Side-chain changes in a nanobody designed against a bacterial peptidase A2 domain

The target, a bacterial peptidase A2 domain-containing protein, has the sequence MPITDFPFLCLRKNDVERPWLPVRITNPHTRKHIDTYGLIDTGADDCTMPAFLTEQLGHKLENGTAKPVHTAGGLTTAYSHTTTIEIFDIKQNKVIYSIPDKSIDFSEGLNIVLLGVRSFLDNFTLKINYPKRCFSIKNS

The starting binder, a nanobody of 114 residues, has the sequence DVQLQESGGGLVQAGGSLRLSCAASGSSFPILLMGWWRQAPGKEREFVARIYFGGDTDLADSVKGRFTISIDSAENTLALQMNRLKPEDTAVYYCFAKAGRDYWGQGTQVTVSS

The site on the target takes in a strand bearing D35, T36 and Y37, a helix bearing F52, L53 and Q56, a helical stretch at I90 and K91, and a loop at L11. In the binder's CDR1, F29 lies against target T36, F52 and L53, and L32 against the strand and I90. In CDR2, Y52 packs against target I90 and hydrogen-bonds to its backbone, F53 meets target L11, and D56 meets target K91. R101 of CDR3 rests on target Q56. Numbering is sequential along each chain and follows no antibody scheme.

All structures and outcomes here are computed, and none has been confirmed by experiment. Each mutant is built on and compared with the incumbent, the best design up to that point, which is initially the starting binder.

Carrying L32I+Y52F, the binder is about unchanged in predicted binding, and the incumbent stays. Isoleucine touches the same target residues as leucine: D35, T36, Y37 and I90. Binder F52, lacking the hydroxyl, loses the hydrogen bond to the I90 backbone but packs against I90 and K91. That bond appears dispensable, although the paired change could mask a small cost.

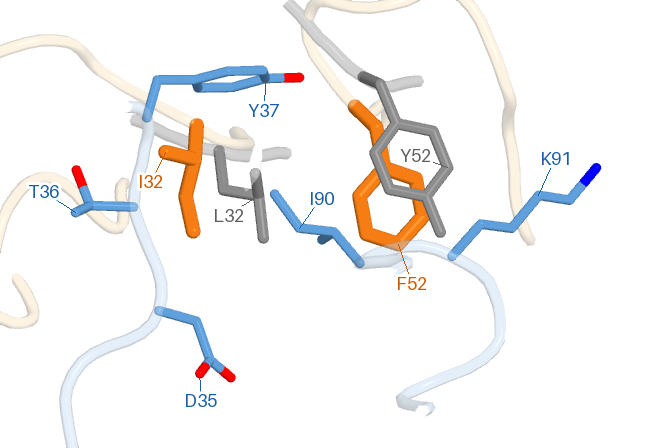
L32I+Y52F is shown with target D35, T36, Y37, I90 and K91, with old side chains gray, new ones orange and target residues blue. Throughout, dashed lines are the polar contacts of just the one model drawn; only those that persist from model to model count as bonds in the text.

The mutant F29W+L32W underperforms the incumbent in the prediction. Both original side chains lie against the target, F29 on T36, F52 and L53 and L32 along the strand, whereas the mutant cannot be placed with confidence. Two indole rings may be too bulky here, but neither can be blamed individually.

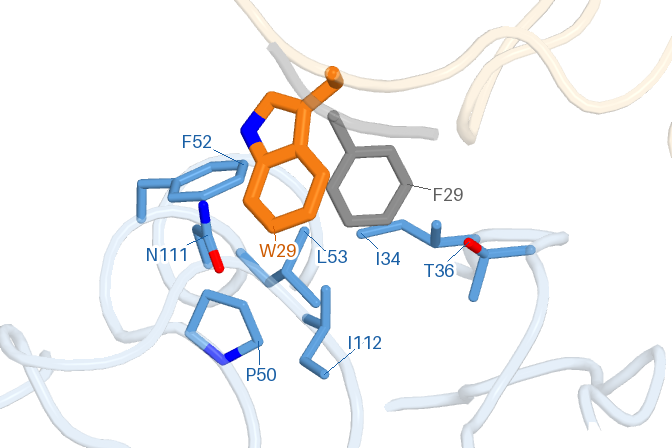
F29W, laid onto the earlier design's pose, is shown near target I34, T36, F52 and L53.

With L33Q, the predicted affinity for the target falls. Binder L33 has no steady target contact, and the mutant has no reliable pose, so contacts do not explain the loss. The leucine may help support CDR1 in a way that a polar amide cannot.

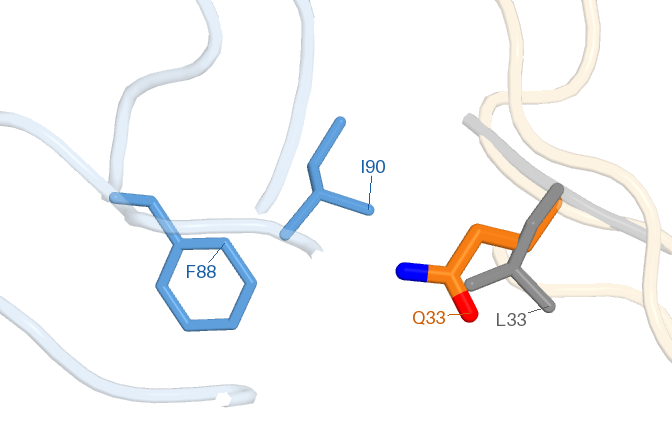
L33Q, laid onto the earlier design's pose, is shown with target F88 and I90.

The computed consequence of P30G is weakened binding. Binder P30 only grazes target T36 and N111, yet glycine leaves the placement uncertain. Proline restricts the backbone and glycine frees it, so a looser CDR1 is a plausible cause.

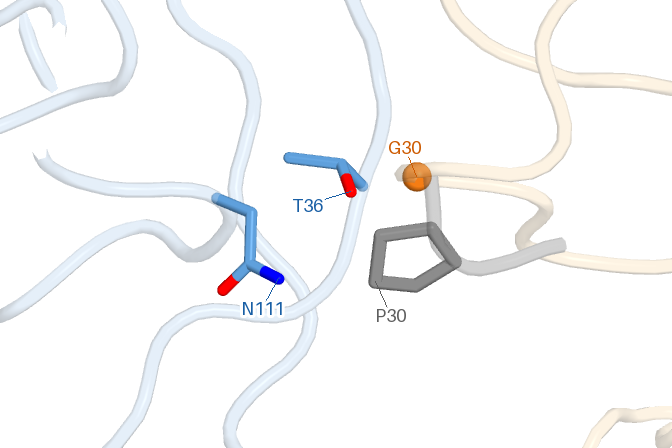
P30G is shown with target T36 and N111.

Under P30R, the predicted affinity moves sharply downward. The proline's light touch on target T36 and N111 again gives way to an unresolved pose. Arginine removes the backbone restraint and also adds a long, charged side chain, which may be hard to accommodate near target L11 and I112.

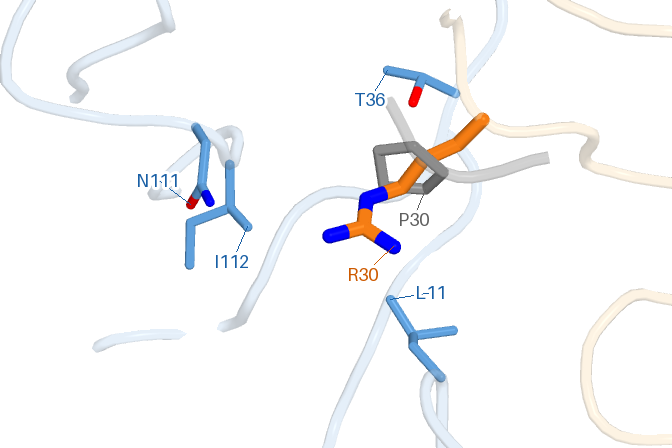
P30R is shown with target L11, T36, N111 and I112.

If F29S is introduced, binding is expected to weaken. The phenyl ring covers target T36, F52 and L53, and with serine no dependable pose emerges. A small polar side chain probably leaves this largely hydrophobic patch uncovered.

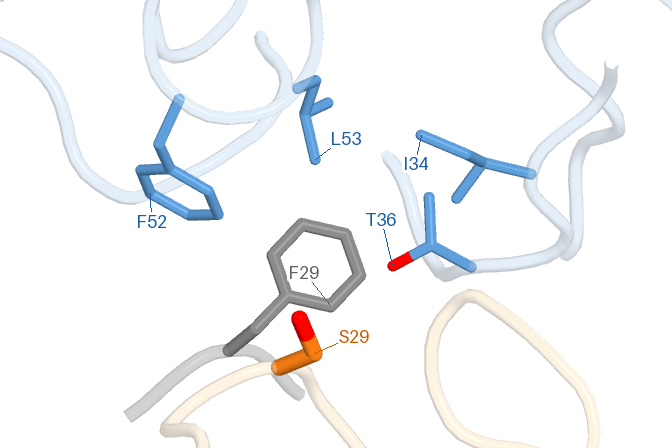
F29S is shown with target I34, T36, F52 and L53.

Carrying I31Y, the binder is impaired in modelled binding. Binder I31 makes only marginal contact with target Y37, and the tyrosine mutant's position is uncertain. The contacts offer no explanation, although a large ring might disturb the loop itself.

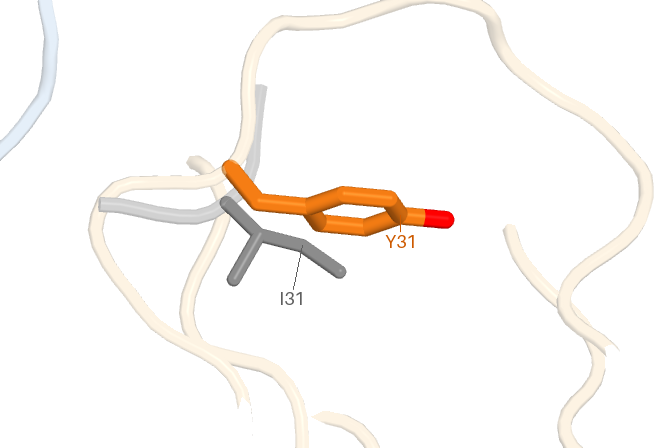
I31Y is shown with no target residue close enough to be drawn.

The mutant S28I is predicted to outperform the incumbent and takes its place. Serine has no steady contact, whereas isoleucine packs against target F52, a natural partner for a branched hydrocarbon. The pose also shifts: binder F29 leaves target T36 and gains Q56, P30 settles on target Y37, and L33 reaches target I90. The benefit may therefore come from the reseating of CDR1 as well as from the new contact.

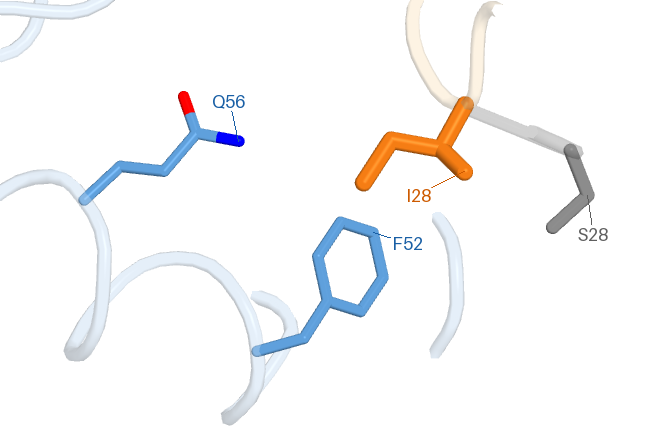
S28I is shown with target F52 and Q56.

With I28Q+P30F, the predicted affinity stays about where it was, and the S28I design remains the incumbent. Glutamine still lies against target F52. Binder F30 keeps the proline's contacts with target L11 and Y37 and extends to R12, W20 and I112. Position 30 thus has room for a ring, but the wider contact brings no net gain, perhaps because it is offset by the loss of proline or isoleucine.

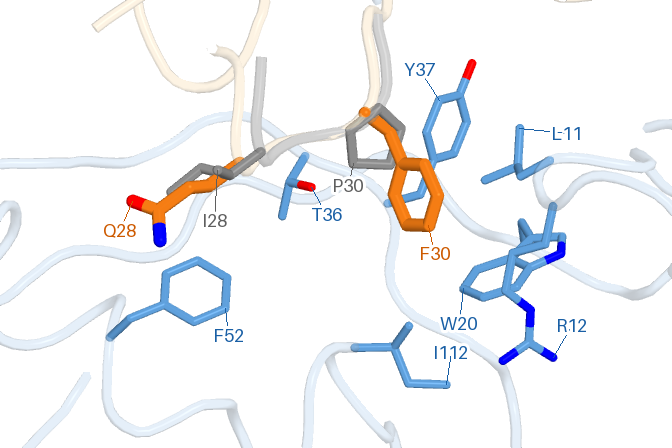
I28Q+P30F is shown with target L11, R12, W20, T36, Y37, F52 and I112.

The predicted consequence of F29Y is strengthened binding, and this mutant becomes the incumbent, retaining I28. Phenylalanine packs against target I34, F52, L53 and Q56. Tyrosine gives up F52, keeps the others and hydrogen-bonds to Q56. The hydroxyl probably helps by finding a polar partner at the edge of a hydrophobic patch.

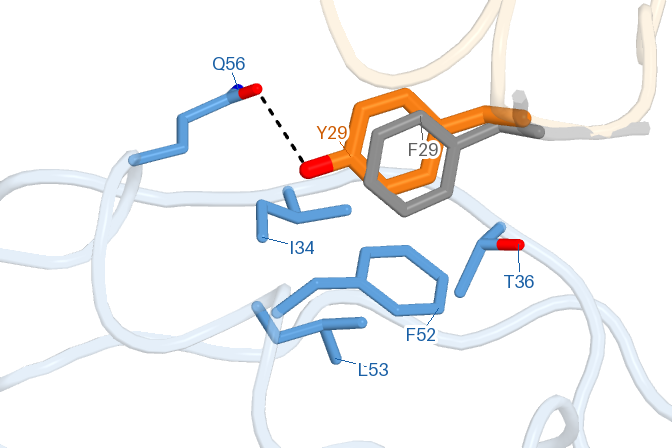
F29Y is shown with target I34, T36, F52, L53 and Q56.

Under I28L+D56G, the computed affinity moves steeply downward. Leucine fails to keep the isoleucine's contact with target F52, and glycine abolishes the salt bridge that binder D56 makes with target K91 in the incumbent. Contacts are lost in both CDR1 and CDR2, and the cost cannot be divided between them.

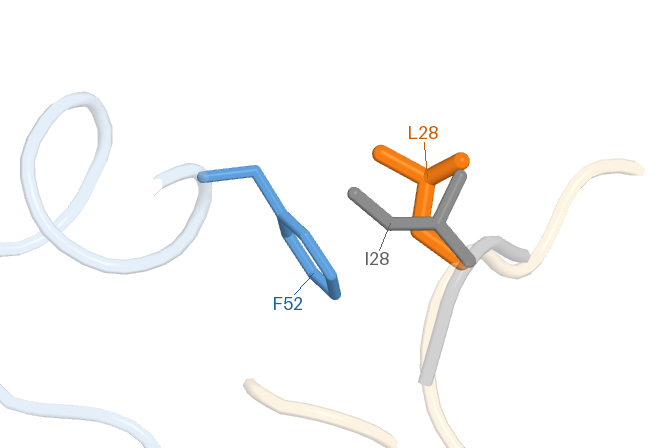
I28L is shown with target F52.

If I28V+D56Q is introduced, binding is expected to weaken greatly. The shorter valine has no steady contact with target F52, and neutral glutamine only brushes target K91 in place of the salt bridge. A polar side chain seems a poor substitute for the charge, but the simultaneous loss at position 28 again prevents a firm attribution.

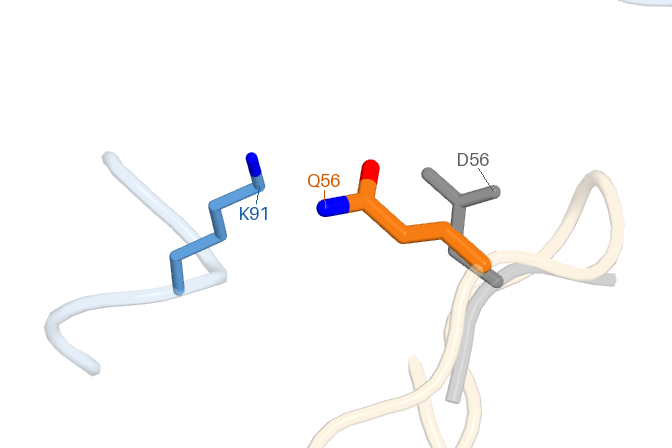
D56Q is shown with target K91.

Carrying Y29L+F53N, the binder is improved in predicted binding and becomes the incumbent. Leucine gives up the tyrosine's contacts with target I34 and Q56, including the hydrogen bond, and packs against target F52 and L53. In CDR2, binder F53 lies on target L9, C10 and L11; asparagine keeps L9 and L11 and adds a hydrogen bond to target Y37. Binder L32 also gains target F88. Neither change is isolated, but together they show that a better-ranked design needs no aromatic ring at either position.

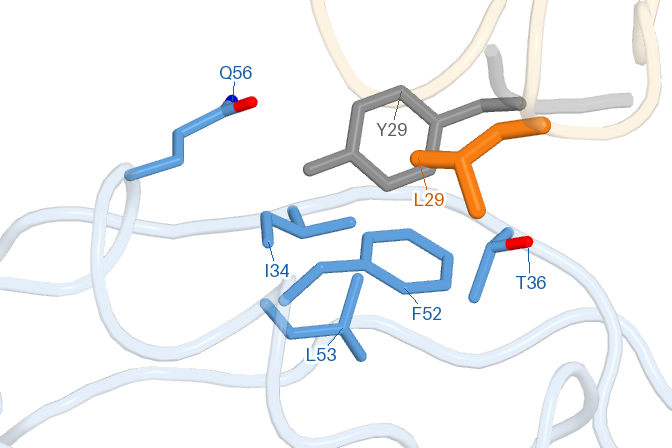
Y29L is shown with target I34, T36, F52, L53 and Q56.

The mutant Y52F+N53P underperforms the incumbent in the computed comparison. Binder residue 52 packs against target I90 and K91 with or without its hydroxyl. Proline touches target L9, L11 and Y37 but cannot make the asparagine's hydrogen bond, and a new bond from binder R50 to the K91 backbone does not compensate. Since Y52F was tolerated alongside L32I, N53P is the likelier cause, through the lost bond or a constrained backbone.

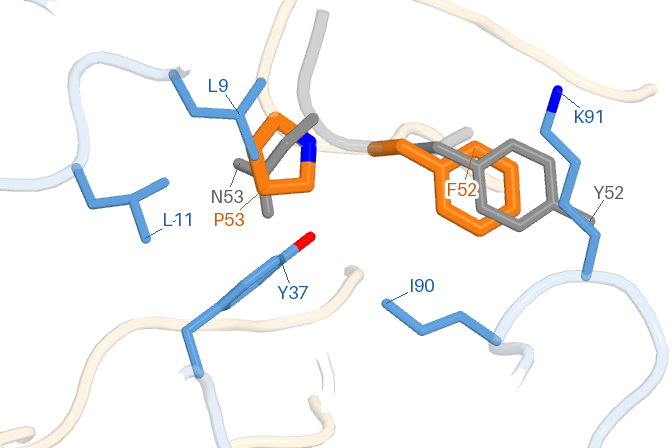
Y52F+N53P is shown with target L9, L11, Y37, I90 and K91.

With R50D, the predicted affinity falls by a wide margin. Binder R50 scarcely reaches target K91, and aspartate, although opposite in charge to that lysine, makes no steady contact. Meanwhile binder N53 loses both its packing on target L9 and its hydrogen bond to Y37. The arginine may therefore act indirectly, by holding CDR2 in position.

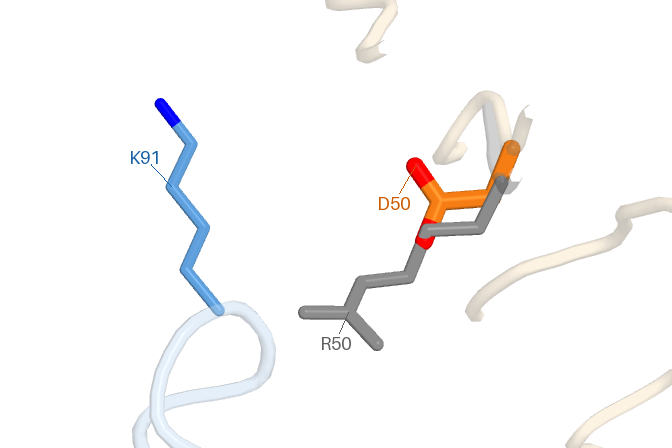
R50D is shown with target K91.

The modelled consequence of P30I is weakened binding, so the incumbent stands. Isoleucine keeps target L11 and Y37 and adds W20, while binder N53, D56 and R101 gain packing on target Y37, K91 and Q56, respectively. These added contacts do not explain the decline. As with the other replacements at position 30, proline's backbone restraint may be worth at least as much as extra surface.

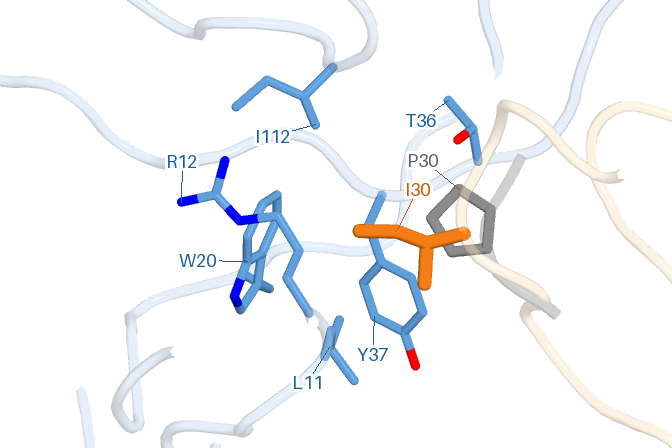
P30I is shown with target L11, R12, W20, T36, Y37 and I112.

The best design overall carries S28I+F29L+F53N relative to the start. It ranks far above the starting binder, and its predicted interface is moderately confident. Its sequence is DVQLQESGGGLVQAGGSLRLSCAASGSILPILLMGWWRQAPGKEREFVARIYNGGDTDLADSVKGRFTISIDSAENTLALQMNRLKPEDTAVYYCFAKAGRDYWGQGTQVTVSS

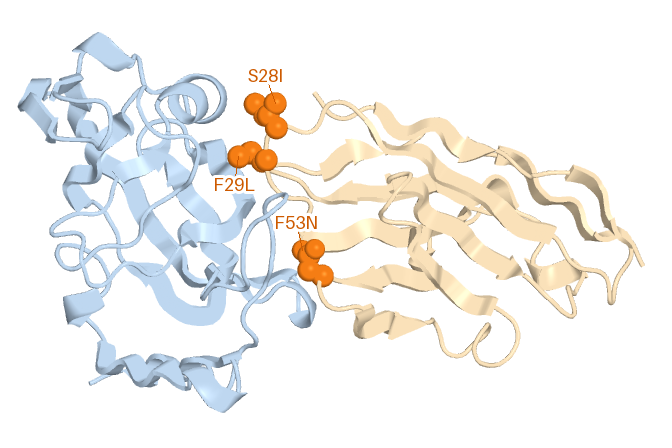
The final complex is shown with the target pale blue, the binder pale orange and the side chains that differ from the start as orange spheres.

For this target, the predictions favor a hydrophobic CDR1. Binder I28 and L29 cover the target helix at F52 and L53, P30 meets target L11 and Y37, L32 spans the strand, F88 and I90, and L33 adds to the cover of I90. Isoleucine is the best-supported choice at 28, while 29 suits leucine or tyrosine.

In CDR2, the predictions favor an aromatic ring at 52 against target I90 and K91, asparagine at 53 to bond with target Y37, aspartate at 56 to pair with target K91, and a retained R50. In CDR3, K98 forms a salt bridge with target D35 and packs on F88, despite the like charge of target R24 nearby, and G100 bonds to D35 backbone to backbone; neither position was varied.

The predictions argue against serine at 29, glycine, arginine or isoleucine at 30, tyrosine at 31, glutamine at 33 and aspartate at 50. On the evidence of paired changes only, they also disfavor tryptophans at 29 and 32, proline at 53, and leucine or valine at 28 combined with loss of the charge at 56.